User: What is the target?

Expert: It is CasB, a protein of the CRISPR Cascade complex, from Thermodesulfobacteriota. The site spans helical residues and neighbouring loops. All structures and binding effects here are computed, not measured.

User: Here is the target sequence: MSALMEFLLRNADNKRVMATLRCGLVESTEMRAWPLLAHLDGIGSSQRARAVRTVAGLFALHPRDCSSGNMGTVCRQLCGSDETPWASGLGADDSPGPMGRRFLYLLNADREEICGRVCRLVRYAGSRDIPVNYTALEKDLSEWPRAREAWAAAFWAPVADETAENGGEAS

And the starting 63-residue minibinder: SLTVQEIMFTLMARAARDGSMSLFDMSEEEFEKALEENFGDRLSDEERERAKKFLKFIQKMAS

Computed backbone of the complex, before any changes:
Amino acid sequence: MSALMEFLLRNADNKRVMATLRCGLVESTEMRAWPLLAHLDGIGSSQRARAVRTVAGLFALHPRDCSSGNMGTVCRQLCGSDETPWASGLGADDSPGPMGRRFLYLLNADREEICGRVCRLVRYAGSRDIPVNYTALEKDLSEWPRAREAWAAAFWAPVADETAENGGEAS
Amino acid sequence: SLTVQEIMFTLMARAARDGSMSLFDMSEEEFEKALEENFGDRLSDEERERAKKFLKFIQKMAS
Repeated sequence: MSALMEFLLRNADNKRVMATLRCGLVESTEMRAWPLLAHLDGIGSSQRARAVRTVAGLFALHPRDCSSGNMGTVCRQLCGSDETPWASGLGADDSPGPMGRRFLYLLNADREEICGRVCRLVRYAGSRDIPVNYTALEKDLSEWPRAREAWAAAFWAPVADETAENGGEAS
Repeated sequence: SLTVQEIMFTLMARAARDGSMSLFDMSEEEFEKALEENFGDRLSDEERERAKKFLKFIQKMAS
């Protein structure tokens, strides 16, 4: 468990800390989160700093943590909640369904875009009460795009092969 | 017969494990080689064309 995740879990019930961390998701208010994240590499413009602020803010918005899976797993679960089967057109005409298209938009993000695009999908996951593996997300955003194929594998895994590797936990 | 999902999952999972290929940056010619190396004669011409069509969809969102 990372130092960031230890901090977040310890403070999960502290409404003031959580409200401050949410400010880190928006450029105009991000400085308000800096004092809480200074010891966790959360200040500055580096890819690591953006990942730290993003994970901290998203946890504060949606504190449903889990220990397995990745964003491909999250987006796959979103397919099953409100939408006509995303796979209905995939096998027949070889085009992605609606959630598949949203997921592809996520996957094509560069290192500067990925945190913003993840925010949109995690907010949606929050509205459906779908847990997020924030430990994996911290690593994956810090090292983006290394996780891209692992996220894709998790999203498109056959039902019988949703696996012990969980796609997004590339070690 | 293999579905597009099974074909693409096999390639994505392999890429995730060893980093040997990048499906999002791959040319169509490189993808055809990857299909041959990973499936050989197990793919019909129709299955190969379906997989190539899907590759085009996953790459259209590249920036």

How do I tell their residues apart?

Expert: Every residue we name up to position 63 is the binder's, and higher numbers are the target's. Each design is compared with the baseline, the best so far.

User: Phe24 rests against Leu107, Arg148 and Glu149, Arg50 against Asp94, and Met61 against Leu104 and Tyr105. Does Phe24→Thr/Arg50→Asp/Met61→Lys do anything to binding?

Expert: Yes, predicted binding weakens greatly, with no reliable pose. Losing an aromatic ring and putting an acid beside Asp94 could both hurt.

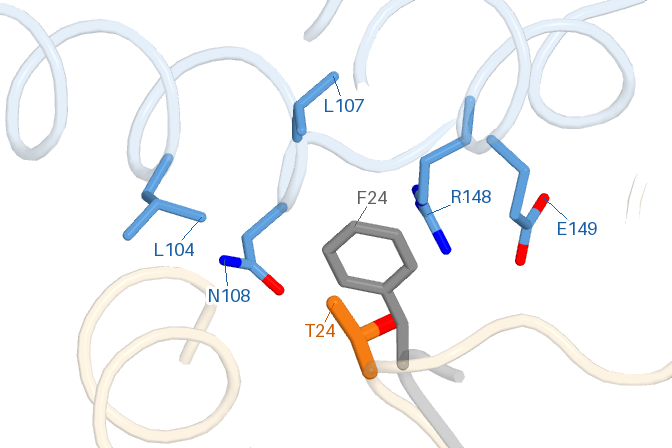
Phe24→Thr laid onto the baseline pose near Leu107, Arg148 and Glu149, with the old side chain gray, the new orange and target residues blue. Each close-up shows one of several predicted models, with close polar atoms joined by dashes; the text goes by what most predictions agree on, which may be fewer bonds.

User: Gln5 touches Trp156 and hydrogen-bonds to its backbone and Ala157's. Phe57 meets Ser95 and Pro96. Gln5→Gly/Phe57→Ile: keep or toss?

Expert: Toss; predicted binding worsens. The pose is uncertain, so contacts cannot explain why.

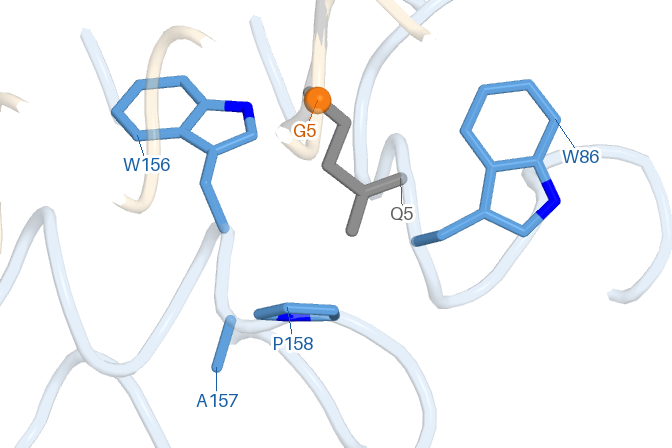
Gln5→Gly near Trp86, Trp156 and Ala157.

User: Phe9 covers Ala153, Ala157 and Pro158, and Ala15 touches Glu149. If I combine those positions with Gln5 and Arg50 in Gln5→Asn/Phe9→Val/Ala15→Glu/Arg50→Leu, does binding go down?

Expert: Yes, it is predicted to drop sharply, and the binder's placement is unclear. Glu15 might repel Glu149, and leucine cannot pair with Asp94.

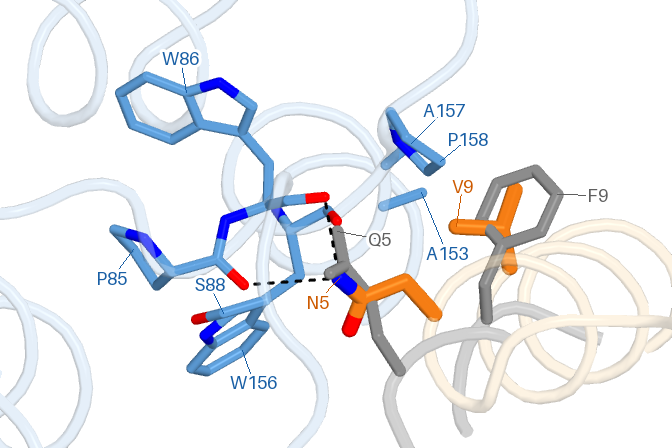
Gln5→Asn and Phe9→Val near Ala153, Trp156 and Pro158.

User: Ala16 sits against Glu149 and Ala150, and Phe57 against Ser95 and Pro96. Tighter or looser after Ala16→Gly/Phe57→Tyr?

Expert: Looser, in the prediction, with no dependable pose. Glycine removes a contacting methyl group and may destabilize the first helix.

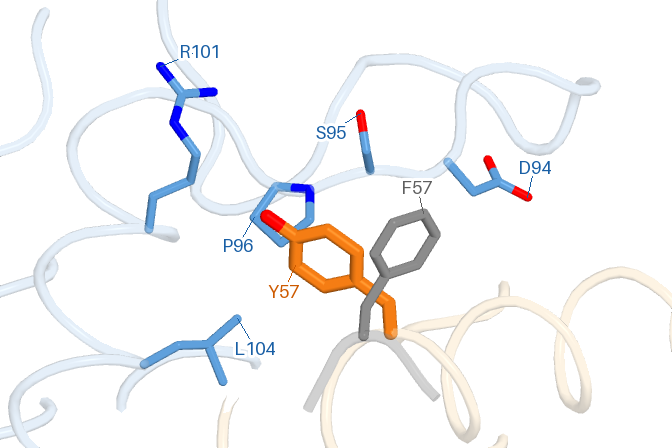
Phe57→Tyr near Ser95, Pro96 and Arg101.

User: Phe54 contacts Leu90 and Trp156, and Ile58 contacts Leu104. Does Phe54→Ala/Ile58→Arg affect binding?

Expert: Yes, computed binding is far weaker and the pose unresolved. These partners are hydrophobic, so removing a ring and adding a charge probably suits them badly.

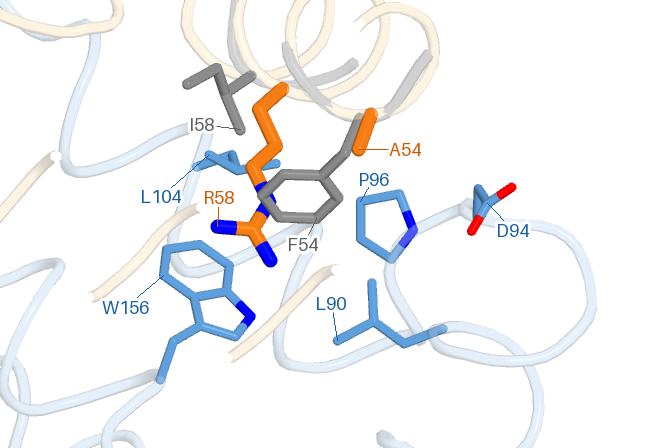
Phe54→Ala and Ile58→Arg laid onto the baseline pose near Leu90, Leu104 and Trp156.

User: Met12 lies across Ala152, Ala153 and Trp156, and Ala62's backbone hydrogen-bonds to Asn108. Met12→Lys/Ala62→Asp: keep or toss?

Expert: Toss; expected binding is much worse. No pose is trustworthy, but burying lysine's charge on that nonpolar patch is likely costly.

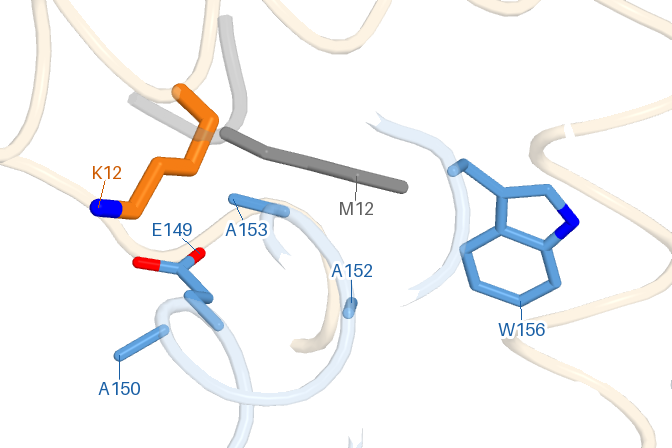
Met12→Lys near Ala152, Ala153 and Trp156.

User: Arg50 meets Asp94, and Phe54 meets Leu90 and Trp156. If I introduce Arg50→His/Phe54→Leu, does binding go down?

Expert: Yes, modelled binding drops, without a settled pose. Histidine is shorter than arginine and mostly uncharged, while leucine may cover Trp156 less well.

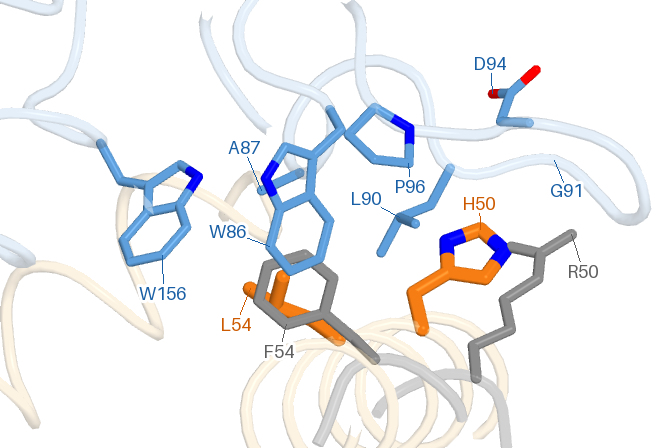
Arg50→His and Phe54→Leu near Leu90, Asp94 and Trp156.

User: Phe9 and Phe54 flank Trp156, one by Ala157 and Pro158, the other on the tryptophan itself. Tighter or looser after Phe9→Leu/Phe54→Asn?

Expert: Much looser, as predicted, and the arrangement is uncertain. Both rings go, and polar asparagine seems a poor partner for Leu90 and Trp156.

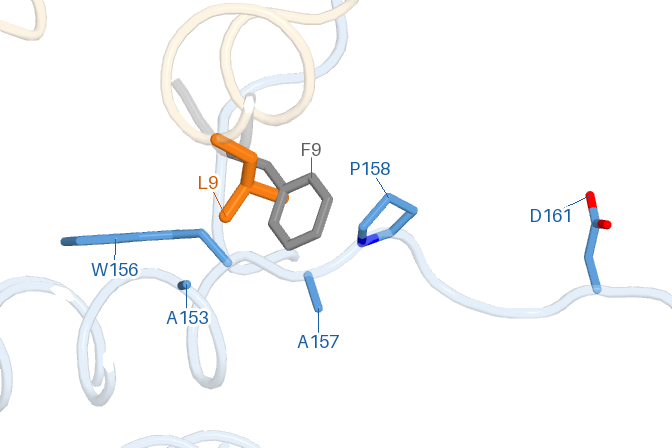
Phe9→Leu near Ala153, Ala157 and Pro158.

User: Arg17 has no consistent target contact, and Ser63 only grazes Asn108. Does Arg17→Glu/Ser63→Gly do anything?

Expert: Not really, it is predicted to be neutral. Glu17 also stays clear of the target. Gly63 gains a backbone hydrogen bond to Asn108, perhaps worth little at a flexible chain end. The baseline stays.

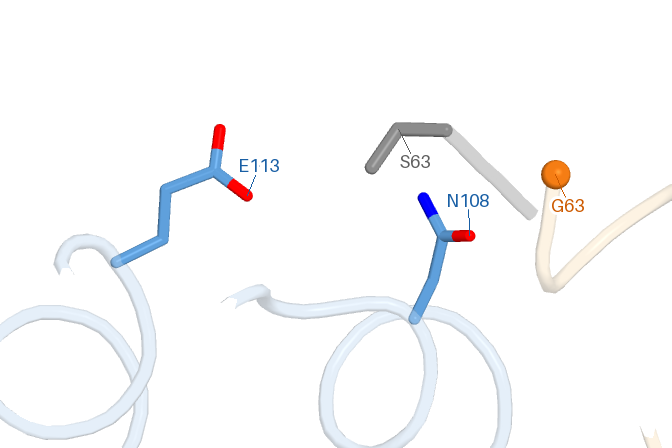
Ser63→Gly near Asn108 and Glu113.

User: Phe9 covers Ala153, Ala157 and Pro158, and Met61 touches Leu104 and Tyr105. Phe9→His/Met61→Ala: keep or toss?

Expert: Keep; predicted binding improves, making this the baseline. His9 retains those contacts, reaches Trp156 and hydrogen-bonds to Ala153's backbone. Ala61 gives up methionine's packing, but its backbone bonds to Asn108. A ring that also donates a hydrogen bond may suit position 9, though either mutation could be responsible.

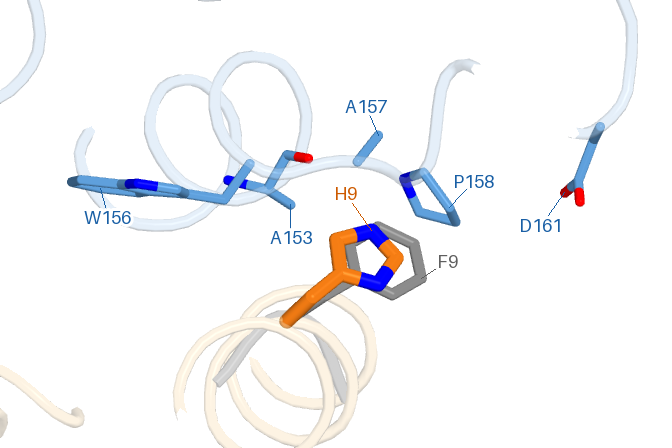
Phe9→His near Ala153, Trp156, Ala157 and Pro158.

User: Now Val4 touches Asp94, Arg50 forms a salt bridge with it, Ser22 hydrogen-bonds to Glu149, and Ala61 bonds to Asn108. With Val4→Lys/Ser22→Asn/Arg50→Tyr/Ala61→Gln, does binding go down?

Expert: Yes, it falls steeply in the prediction, with no convincing pose. Tyrosine cannot make the salt bridge, and glutamine may crowd position 61.

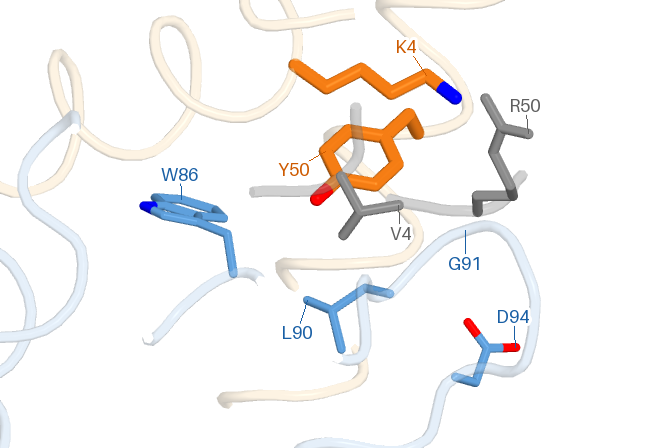
Val4→Lys and Arg50→Tyr near Trp86, Leu90 and Asp94.

User: Gln5 bonds to Trp156's backbone, and Phe24 touches Leu107, Arg148 and Glu149. Tighter or looser after Gln5→Asn/Phe24→Tyr?

Expert: Far looser is the prediction, and the pose is doubtful. Tyrosine's hydroxyl might fit poorly near Leu107, but asparagine's share is unknown.

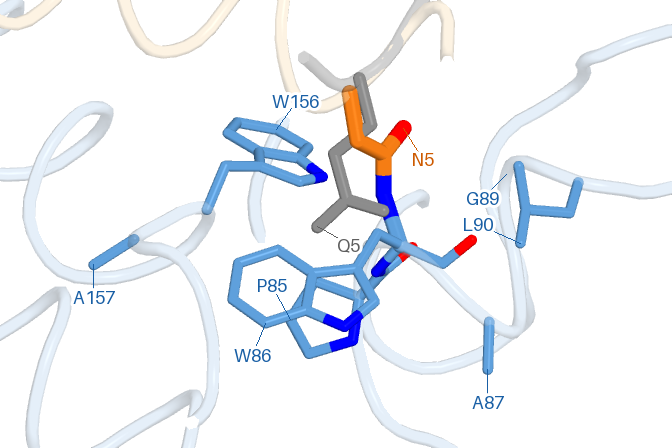
Gln5→Asn near Trp86, Ala87 and Trp156.

User: Glu6 makes no lasting contact, and Leu23's backbone bonds to Glu149. Does Glu6→Tyr/Leu23→Pro change binding?

Expert: Yes, predicted binding strengthens greatly, and this becomes the baseline. Tyr6 lies against Pro158, while Pro23 loses the hydrogen bond. Met12 and Ser22 now press against Glu149 as Phe24 leaves it. Aromatic rings stack well on proline, and Pro23 may stiffen its loop; either could contribute.

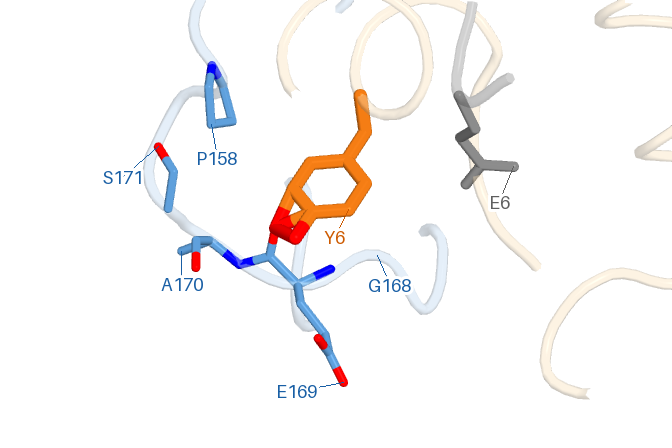
Glu6→Tyr near Pro158.

User: Val4 touches Asp94, Gln5 bonds to the backbones of Ala87, Trp156 and Ala157, Glu36 has no regular partner, and Phe57 meets Ser95 and Pro96. Val4→Pro/Gln5→Gly/Glu36→Gln/Phe57→Ile: keep or toss?

Expert: Keep; computed binding improves, so all four carry forward. Pro4 and Gln36 make no stable contact, Gly5 brushes Ala87 and Trp156, and Ile57 skims Asp94 and Pro96. Ile58 gains Trp156 and Phe24 regains Glu149, while His9 loses packing with Ala153, Phe24 with Leu107, and Phe54 with Pro96.

These contacts do not readily explain the gain. Gln5→Gly/Phe57→Ile did worse earlier, so its effect apparently depends on the surrounding sequence.

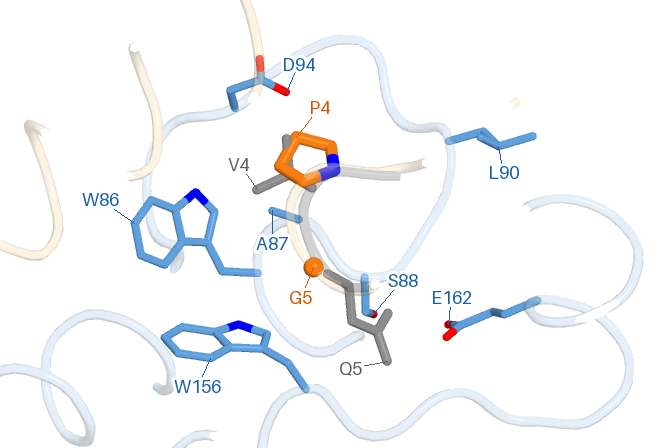
Val4→Pro and Gln5→Gly near Ala87, Asp94 and Trp156.

User: Leu2 grazes Asn166, Asp25 has no fixed contact, and Ile58 bridges Leu104 and Trp156. If I introduce Leu2→Pro/Asp25→Gln/Ile58→Leu, does binding go down?

Expert: Yes, predicted binding drops a long way. Pro2 and Gln25 stay off the target, and Leu58 keeps Trp156 but loses Leu104. Met8 loses Trp156, though His9 regains Ala153 and Phe24 regains Leu107. Isoleucine's branching may be what lets it span both partners.

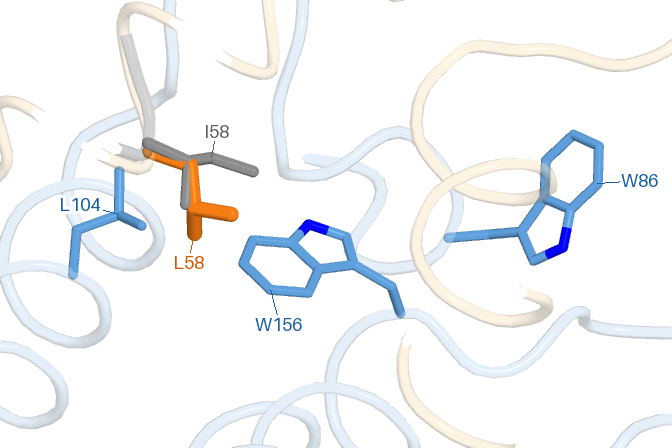
Ile58→Leu near Trp86, Leu104 and Trp156.

User: Met8 touches Trp156, Met12 covers Glu149, Ala152 and Ala153, and Arg42 brushes Asn166. Tighter or looser after Met8→Gln/Met12→Thr/Arg42→Met?

Expert: Much looser, by prediction, with no credible pose. Replacing two methionines with polar residues probably weakens the hydrophobic face of the first helix.

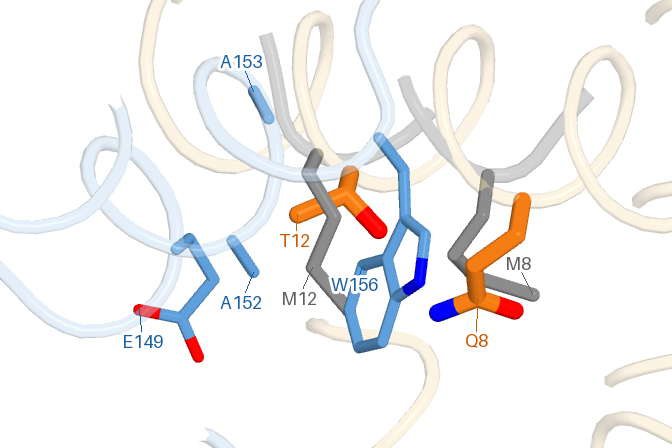
Met8→Gln and Met12→Thr near Ala152, Ala153 and Trp156.

User: Gly5 just reaches Ala87 and Trp156, Met12 still covers that patch, and Ala62 skims Asn108 and Arg148. Does Gly5→Ala/Met12→Phe/Ala62→Met do anything?

Expert: Yes, modelled binding strengthens, giving a new baseline. Ala5 meets Trp156, and Phe12 adds it to methionine's contacts. Met62 nestles against Leu104, Leu107 and Asn108, with a backbone bond to Asn108. Phe24 trades Glu149 for Leu107. Fuller nonpolar packing is the likely reason, though no mutation is isolated.

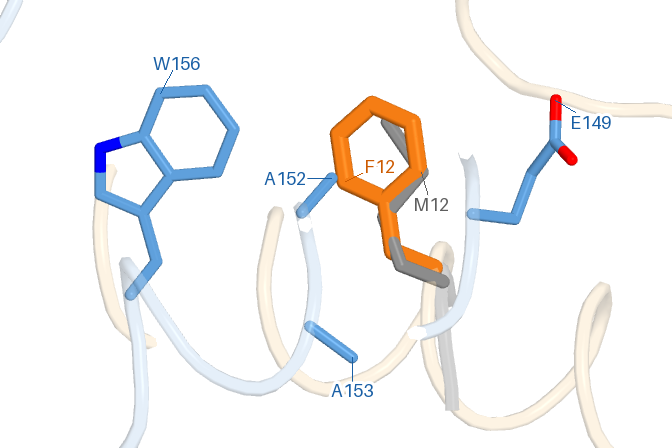
Met12→Phe near Glu149, Ala152, Ala153 and Trp156.

User: Ser1 and Ser44 have no persistent contacts, and Ser63 grazes Asn108. Ser1→Gly/Ser44→Thr/Ser63→Gln: keep or toss?

Expert: Either; predicted binding is about unchanged, so the baseline stands. Gly1 and Thr44 remain off the target and Gln63 only brushes Asn108, so these positions seem peripheral.

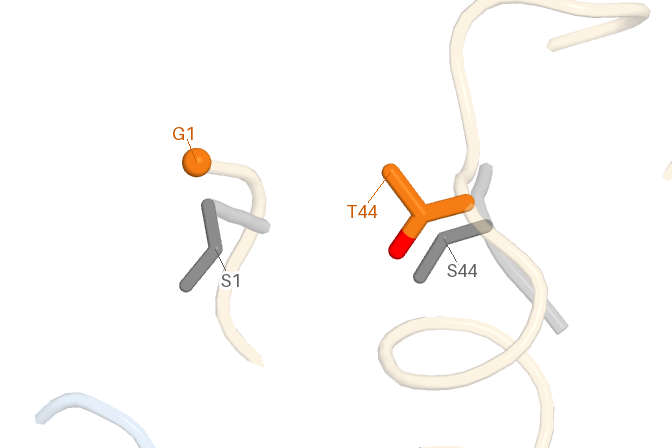
Ser1→Gly and Ser44→Thr, with no target residue close enough to draw.

User: Which design is best overall?

Expert: The one completed by Gly5→Ala/Met12→Phe/Ala62→Met. It is predicted to bind far better than the start, with a confidently modelled interface.

Its sequence is: SLTPAYIMHTLFARAARDGSMSPFDMSEEEFEKALQENFGDRLSDEERERAKKFLKIIQKAMS

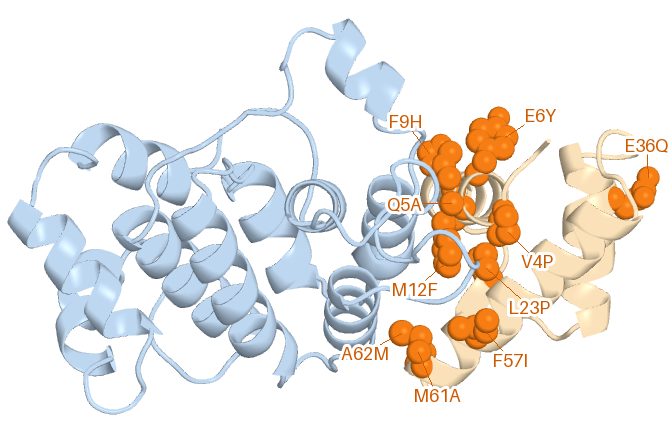
The final complex, target pale blue and binder pale orange, with side chains that differ from the start as orange spheres.

User: So what does this target want from a binder?

Expert: The predictions favor surrounding Trp156 with Ala5, His9, Phe12, Phe54 and Ile58, with His9 also bonding to Ala153's backbone and Tyr6 covering Pro158. Leu104 and Leu107 suit the hydrophobic Phe24 and Met62, with a small Ala61 alongside. Alanines at 15 and 16 fit against Glu149, Ser22 hydrogen-bonds to it, and Arg50 pairs with Asp94.

The predictions disfavor charged or polar side chains at 12, 54, 58 and 62, and replacing Phe24 or Arg50. Even designs carrying mild swaps like Ile58→Leu fare poorly. Since the mutations always come in groups, each single-position preference remains an inference.